# Mutating a nanobody against UniProt O13800

The target, the protein with UniProt accession O13800: MNQVTQFSGNSANLMLYWILKSYYSRFDRIMWIDTLGTFNPAALPLPCLEKTMLVRSFDAQGLKDAVDELESNLKSSEDQAYALCIDSFSNPIGLLMAQGNISFAHAFMMTLGRKCRILTRKFRLAVYLSTSLVYIKQLHLSKPALGNSWPFCLDHSYILEDQQHNKCLVHCNQSRKDLLGCSQLFLLLKGSFTHEYLTIDFYNGTPVSVSSKLHVSPSLYHSSTLNSPS

The starting nanobody, numbered sequentially rather than by an antibody scheme: DVQLVESGGGLVQPGGSLRLSCAASGRTFSSYAVGWFRQAPGKEREFIGAISGSGGSTYYAFSEKGRFTISRDNSKNTLYLQMNSLRPEDTAVYYCAAKEYFTAVSYSDYDYWGQGTLVTVSS

Modelled complex:
């Protein structure tokens, strides 16, 4: 729960919805930062939406202002559990980079990512990010955007690889195994993540089933394997 | 100092839409975060959403399940609330409020308030 987790790929925002649909009862407050204008309230249960503050910010400064607002709220409500979802983190940073000052954009990104990580250590906060993938043609490989320094701001990173027939494979890209406080989230994201892949079927953009050879705690993975289209 | 006047309230049928306006007067509208609140009969005042002074970020409490949209036009010193798919439970007095800095969830932090405009949703 006190961690920064990234999901990368075209279907990454669907994992954010799935996590909140499954676990919103663990949080007192939720902040969703929508940088693309694509937030779909129909994807979440009403009790989840009632805890959710939607922030629509389309540039890097608006993203920073929303995180600063969250910090202010955390300081005034120390006993409350919070979730922060950012869909997408890479879009406003990419726009900032496109303005031509790459060094400034990189410093801005790292400062903000470090802040998110520090907040998860100081407070009862879980952070979930979505980012794009970058294809490396010479290696025939896709990797998360934002460069080589960005992973230092993350506790977990997963790559979603779209498949035929509305399926998506989830690959563990990075996991910090020394983080004992994240065992519930880690078990969910670790379903077939070591040597077996968790296959997630999507129907109209909604996760509908989870295929796994691993059985984990029924309360955690039971909700993920029994999800129906909504 | 800023003075706020709401308008656009009235009677509307369920499923209808309504656009509220909040006209601000004063020299520094763009320096205020501004927001919408409502108070239904017998209930506490409820935060609907807000927009930063620069207009770069909008904040929604989603108690209305995504049916409302907040915008501002700094050239006209006006804040708007677009309400769609209205229901009888949306019947309330709607207030515009302003503050020099922004907090997402507390109406007690707002310094300036309008008089309110009544919205009635009924068949």
């Amino acid at each position: 729960m006190n961690q920064v987790t990234q999901f990368s790929g075209n279907s990454a925002n669907l994992m954010l919805y799935w996590i909140l649909k499954s676990y919103y009862s663990r949080f007192d407050r939720i902040m969703w930062i929508d940088t693309l204008g694509t937030f779909n309230p129909a994807a979440l249960p009403l009790p989840c939406l009632e805890k959710t503050m939607l922030v629509r910010s389309f540039d890097a400064q608006g993203l920073k202002d929303a995180v600063d607002e969250l910090e202010s709220n955390l300081k005034s409500s120390e006993d409350q559990a919070y979730a922060l979802c950012i869909d997408s983190f890479s879009n406003p940073i990419g726009l900032l980079m496109a303005q031509g000052n790459i060094s400034f954009a990189h410093a801005f990104m790292m400062t903000l990512g470090r802040k998110c990580r520090i907040l998860t250590r100081k407070f009862r906060l879980a952070v979930y990010l979505s980012t794009s993938l970058v294809y490396i043609k010479q290696l025939h490989l896709s990797k998360p955007a934002l460069g080589n320094s960005w992973p230092f701001c993350l506790d977990h990173s997963y790559i979603l690889e779209d498949q035929q027939h509305n399926k998506c494979l989830v690959h563990c890209n990075q996991s910090r195994k020394d983080l004992l406080g994240c065992s519930q989230l880690f078990l969910l994201l670790k379903g077939s993540f070591t040597h077996e892949y968790l296959t997630i079927d999507f129907y109209n953009g909604t996760p509908v089933s989870v295929s796994s050879k691993l059985h984990v705690s029924p309360s955690l993975y039971h909700s993920s394997t029994l999800n129906s289209p909504s | 100092d800023v003075q706020l006047v709401e308008s656009g309230g009235g009677l509307v049928q369920p499923g209808g839409s309504l656009r509220l306006s909040c006209a601000a007067s004063g020299r520094t509208f763009s320096s205020y975060a501004v927001g919408w609140f409502r108070q239904a009969p017998g209930k506490e005042r409820e935060f609907i959403g807000a927009i930063s002074g620069s207009g770069g970020s909008t904040y929604y409490a989603f108690s209305e399940k995504g049916r409302f949209t907040i915008s501002r036009d700094n050239s006209k010193n006006t804040l708007y609330l677009q309400m769609n798919s209205l229901r009888p439970e949306d019947t309330a007095v709607y207030y515009c409020a302003a503050k020099e800095y922004f907090t997402a969830v507390s109406y007690s932090d707002y310094d300036y308030w309008g008089q309110g405009t009544l919205v009635t949703v009924s068949s």

All structures and outcomes below were predicted by computation, and none was verified by measurement.

## F62V/S106F

The F62V/S106F variant was expected to bind less tightly than the starting nanobody, which remained the template. Binder framework residue F62 had rested on a hydrophobic patch of target F39, P41, L49 and L54. The smaller valine reached target T52 but gave up F39 and P41, perhaps outweighing a new contact between F106, in the binder's CDR3, and target M53.

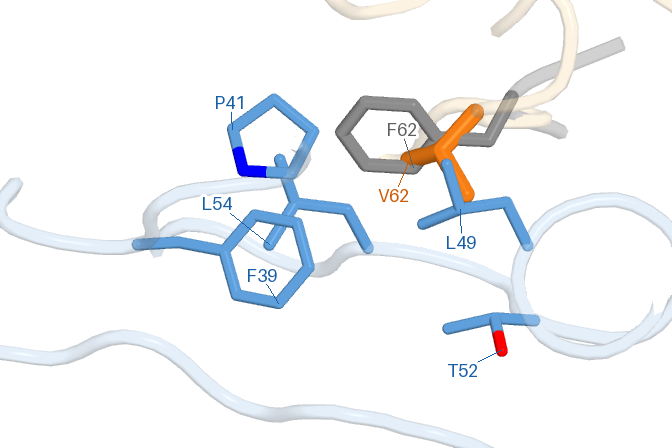
F62V beside target F39, P41, L49, T52 and L54, with the old side chain gray, the new one orange and target residues blue. These views use one predicted model apiece and draw its polar contacts as dashes; the discussion ignores those that don't recur across predictions.

## Y59F/F62I

The Y59F/F62I mutant probably bound less avidly than the template in the model, and was set aside. Without its hydroxyl, CDR2 residue 59 kept target M53, V55 and E69 and added A66, while binder I62 exchanged target P41 for T52. The nanobody shifted and its framework F47 left target M53, suggesting a poorer overall fit.

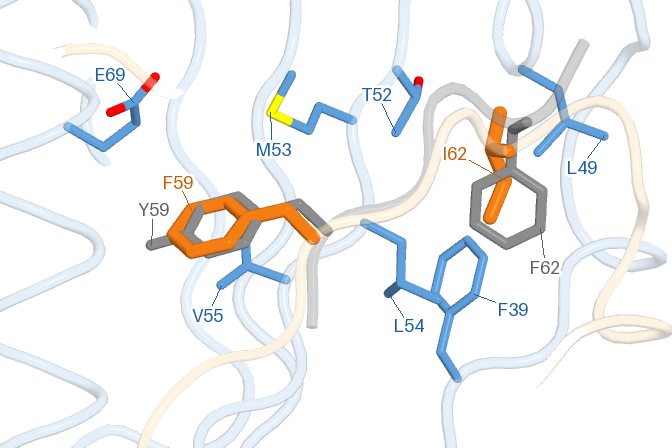
Y59F/F62I among target F39, L49, T52, M53, L54, V55 and E69.

## G56L/S57E/T58I/V105Y

When G56L/S57E/T58I/V105Y was modeled, the complex was greatly destabilized, so the template stood. In CDR2, G56 had grazed target residues 56–58, S57 had hydrogen-bonded to the target's own S57, and T58 had paired backbones with target R56. CDR3 residue V105 had lain against target M53. The mutant could not be placed reliably, so no particular mutation could be blamed.

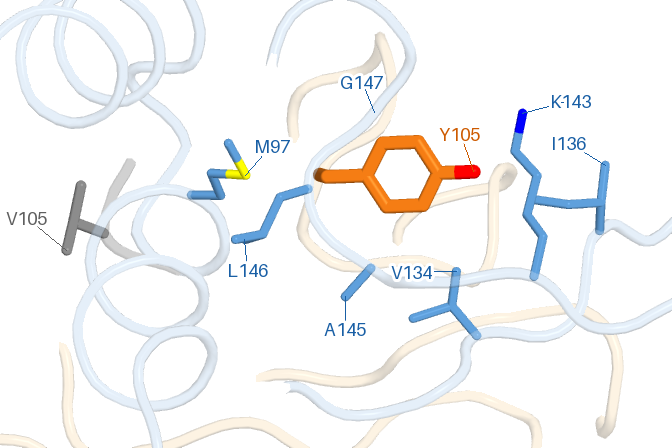
V105Y, with the old binder overlaid on the new pose, near target M97, V134, I136, K143 and L146.

## F62V/T103R

The short version for F62V/T103R: likely worse binding, and no change of template. Binder V62 touched target F39, L49, T52 and L54 but again missed P41. CDR3 residue 103 only brushed target E69, whether threonine or arginine, so the added positive charge supplied no salt bridge to offset the lost ring.

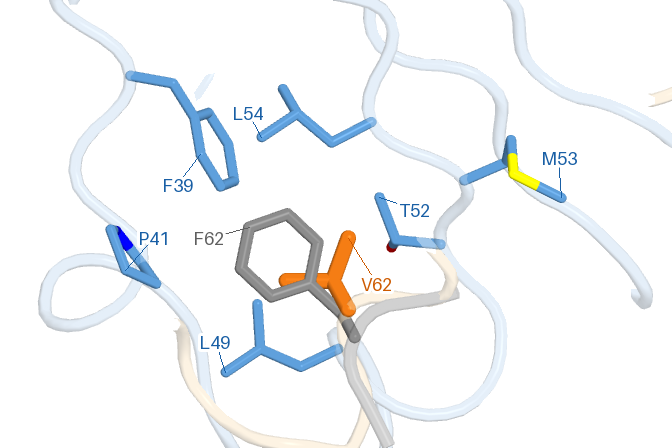
F62V with target F39, P41, L49, T52, M53 and L54.

## F62V/F102S/T103R/S106F/S108E

What F62V/F102S/T103R/S106F/S108E did, basically, was boost predicted binding, and this mutant became the template. Binder V62 still missed target P41 but now made a backbone hydrogen bond to target T52. Binder F106 lay against target M53 and N73, where serine had made no lasting contact, while binder R103 merely skimmed target E69.

The only previously untried mutations, F102S and S108E in CDR3, had no steady target contact before or after. They may have reshaped the loop, but the gain could only be assigned to all five together.

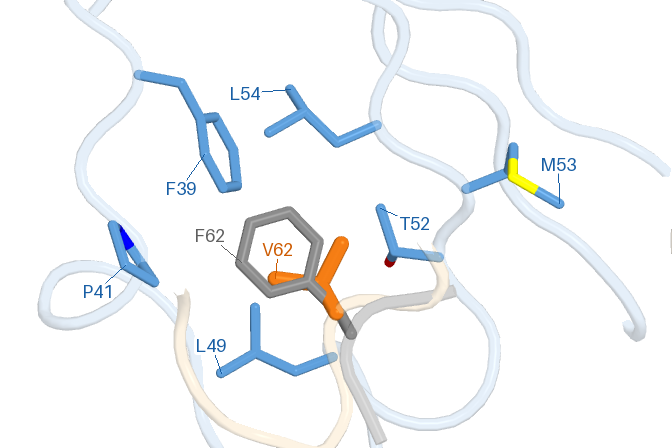
F62V facing target F39, P41, L49, T52, M53 and L54.

## F106Y

The F106Y variant was predicted to bind less tightly than the template and was dropped. With an added hydroxyl, the ring left target M53 and N73 for R29. Binder Y107 lost its packing and hydrogen bond with that arginine, and binder V62 lost its backbone bond to target T52. New hydrogen bonds to target G62 and E69 apparently did not compensate.

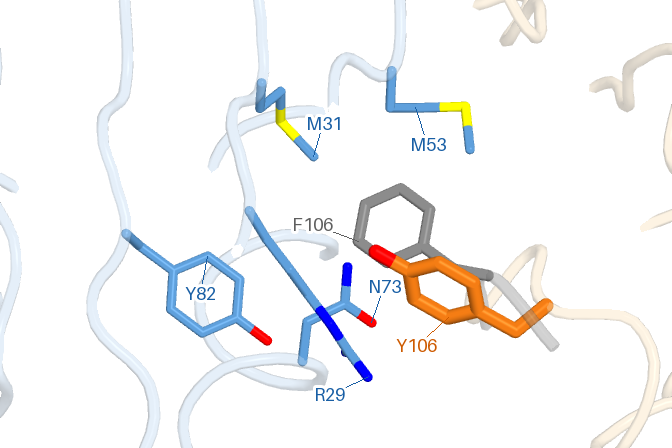
F106Y amid target R29, M31, M53, N73 and Y82.

## K65Y

The K65Y mutant was expected to bind less avidly than the template, so the lysine stayed. Framework K65 had lightly touched target P41, L46 and L49, whereas tyrosine pressed against target F39, P41, L54 and R56. However, binder Y60 lost its packing on target L54, and binder V62 its backbone bond to target T52. The ring seemed to gain contacts at its neighbors' expense.

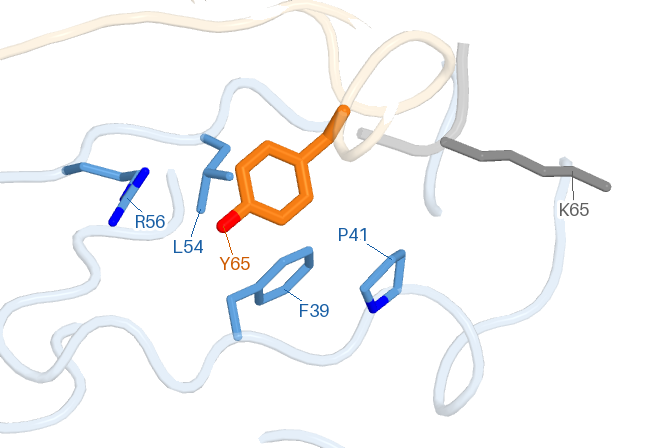
K65Y near target F39, P41, L54 and R56, with the old binder overlaid on the new pose.

## S57T/V62L

When S57T/V62L was modeled, the complex was stabilized, and both mutations entered the template. Binder T57 kept the hydrogen bond to target S57 and, with an extra methyl group, also packed against it. Binder L62 retained all of valine's contacts, and its longer side chain may have filled the hydrophobic patch better. Elsewhere, binder K65 settled onto target L46, while binder Y59 left target E69.

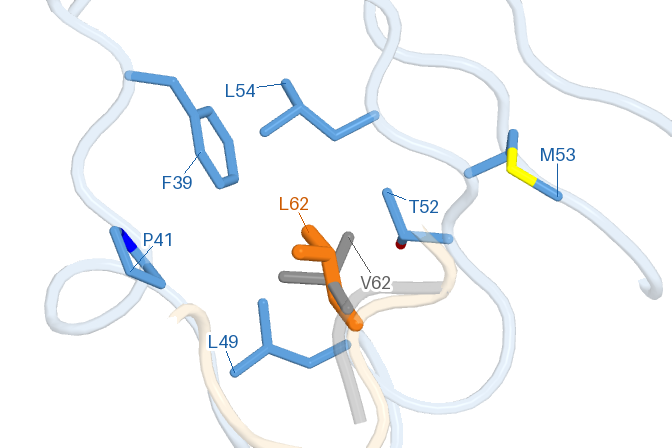
V62L against target F39, P41, L49, T52, M53 and L54.

## V105L

The short version for V105L: likely little change in binding, so the template kept valine. Both residues hydrogen-bonded to target E69 through their backbone, which may explain why the extra carbon mattered little. Nearby contacts were reshuffled, with binder Y107 replacing F106 on target M53.

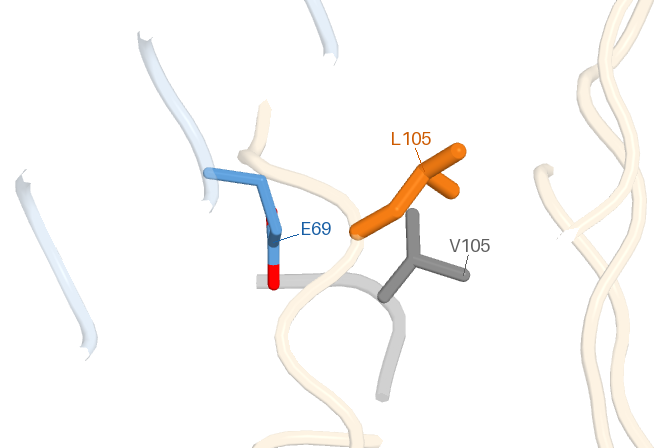
V105L next to target E69.

## Y59F/K65W

What Y59F/K65W did was sharply reduce predicted binding, and the template stood. Binder F59 added target A66 and E69 to its V55 contact, and binder W65 spread from target L46 onto P41 and L49. Meanwhile, binder L62 lost target L49 and its backbone bond to T52, and binder F106 lost target M53. The bulky tryptophan plausibly competed with leucine for the patch, although Y59F may have shared the blame.

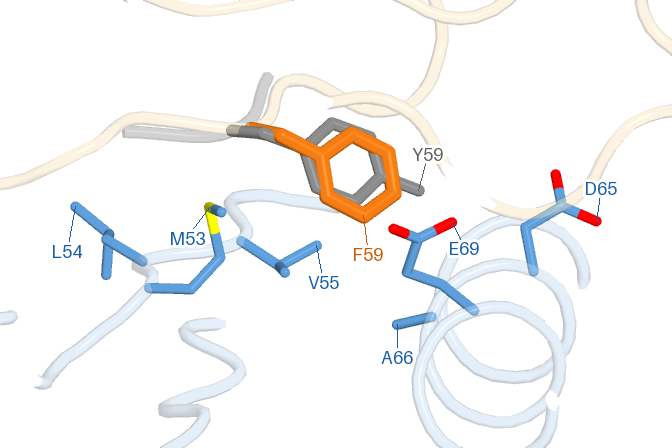
Y59F with target M53, L54, V55, D65, A66 and E69.

## G56N/T58E/Y101G

The G56N/T58E/Y101G variant was predicted to bind more tightly than the template and replaced it. Where glycine had made only glancing contact, binder N56 formed a backbone-to-backbone hydrogen bond with target F58 and also hydrogen-bonded to target D59. Binder E58 preserved the backbone pairing with target R56, added a salt bridge to it and leaned on target F58.

This polar matching seemed to outweigh binder T57's lost contacts with target S57. CDR3 residue 101 had no steady partner before or after, though an indirect contribution remained possible.

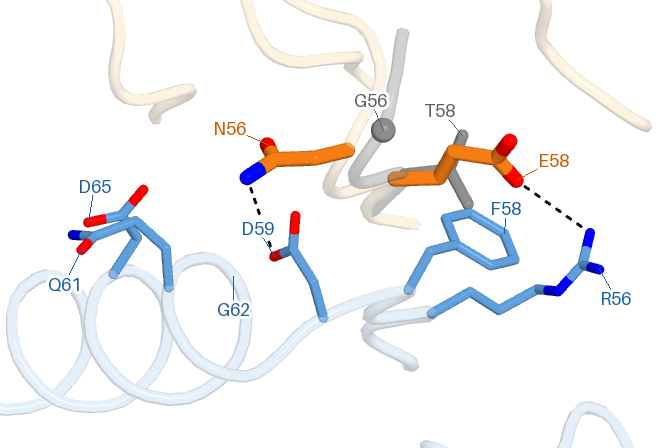
G56N/T58E alongside target R56, F58, D59, Q61, G62 and D65.

## G53S/F106Y

The G53S/F106Y mutant was expected to bind about as avidly as the template and was not adopted. CDR2 residue 53 made no lasting target contact in either form. Binder Y106 kept phenylalanine's contacts with target M53, E69 and N73, adding M31 and a backbone hydrogen bond to E69. This time the ring held on to its partners, which may explain why it was tolerated.

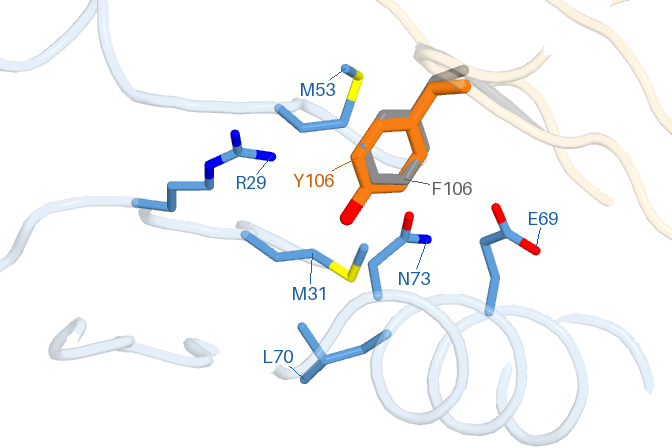
F106Y among target R29, M31, M53, E69, L70 and N73.

## S54R/L62V

When S54R/L62V was modeled, the complex was destabilized, and the template was retained. CDR2 residue 54, previously without a steady partner, gained a salt bridge to target D59. Binder V62 kept leucine's partners and added target M53, while binder K65 moved from target L46 to L49. These contacts did not readily explain the loss, though valine may have packed less snugly.

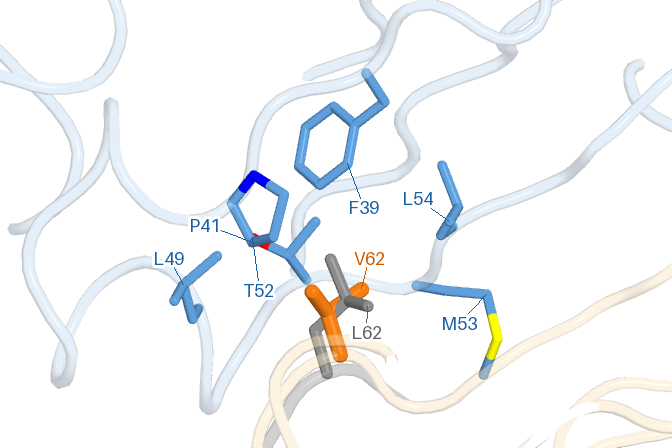
L62V beside target F39, P41, L49, T52, M53 and L54.

## K65Y/S102T

The short version for K65Y/S102T: likely worse binding, so neither mutation was kept. Binder residue 102 still had no steady contact. Binder Y65 left target L46 for F39, P41, L54 and R56, hydrogen-bonding to the last. Although other hydrogen bonds appeared, binder E58 lost its salt bridge to target R56, and binder N56 its backbone bond to target F58. Again, a ring at position 65 seemed to disrupt existing interactions.

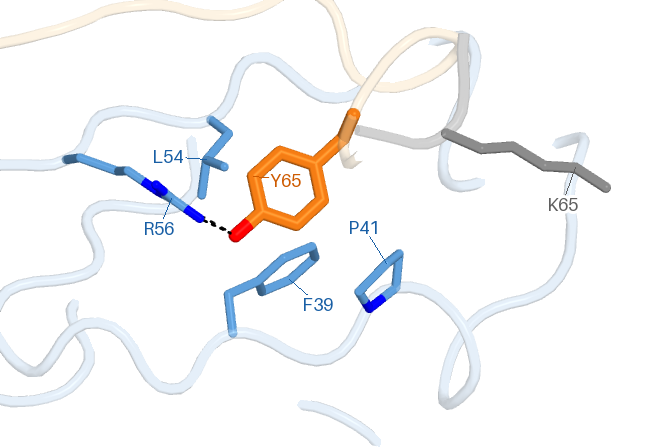
K65Y with target F39, P41, L54 and R56, the old binder superimposed on the new pose.

## G53S/L62V/V105M

What G53S/L62V/V105M did, basically, was reduce predicted binding, leaving the template in place. Binder S53 found no steady partner, V62 kept leucine's packing partners but lost the backbone bond to target T52, and M105 only grazed target E69, where valine had packed. The salt bridge from binder E58 to target R56 also disappeared. Several small losses may have added up.

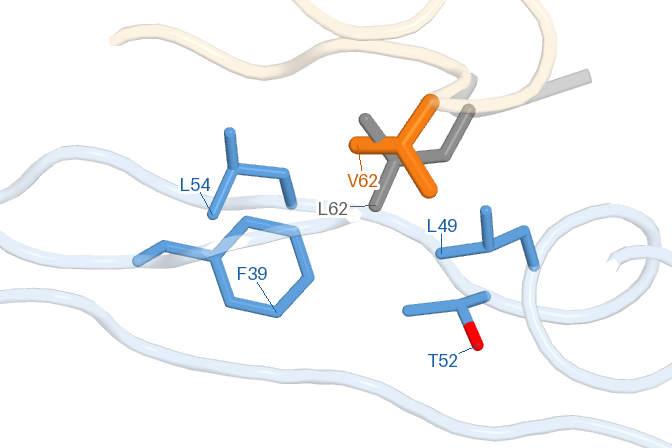
L62V against target F39, L49, T52 and L54.

## The final design and what the target favored

The best design carried G56N/S57T/T58E/F62L/Y101G/F102S/T103R/S106F/S108E and was predicted to bind far better than the starting nanobody, with a confidently modeled interface.

Its sequence: DVQLVESGGGLVQPGGSLRLSCAASGRTFSSYAVGWFRQAPGKEREFIGAISGSGNTEYYALSEKGRFTISRDNSKNTLYLQMNSLRPEDTAVYYCAAKEGSRAVFYEDYDYWGQGTLVTVSS

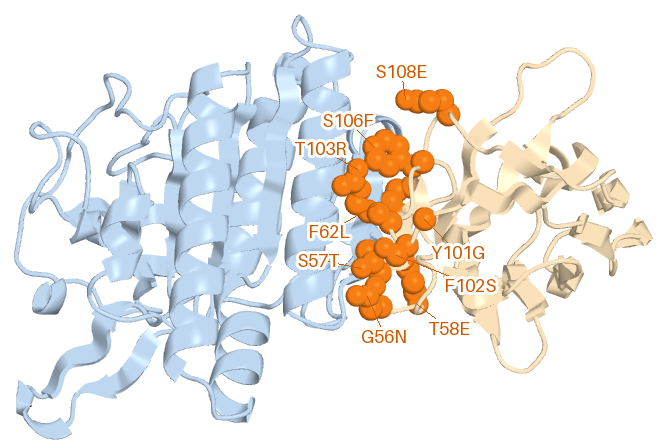
The whole final complex, with the target pale blue, the binder pale orange and side chains that differ from the start as orange spheres.

The predictions favored a nanobody that used its CDR2 and framework to pair backbones with the target: binder N56, E58, Y60 and L62 bonded to target F58, R56, L54 and T52, respectively. Along this stretch, the preferred side chains were a hydrogen-bonding one at 56 for target D59, an acid at 58 for target R56, and leucine rather than valine at 62 for the hydrophobic patch. Each preference was inferred from combined mutations.

Beside it, the binder's aromatic F47, Y59 and F106 covered target M53, while its R103, V105 and F106 met the helical target residues D68, E69 and N73. Position 105 tolerated leucine, and tyrosine at 106 was at best neutral. The predictions argued against replacing binder K65 with an aromatic residue and, more generally, against adding contacts at the cost of the backbone pairing or the salt bridge to target R56.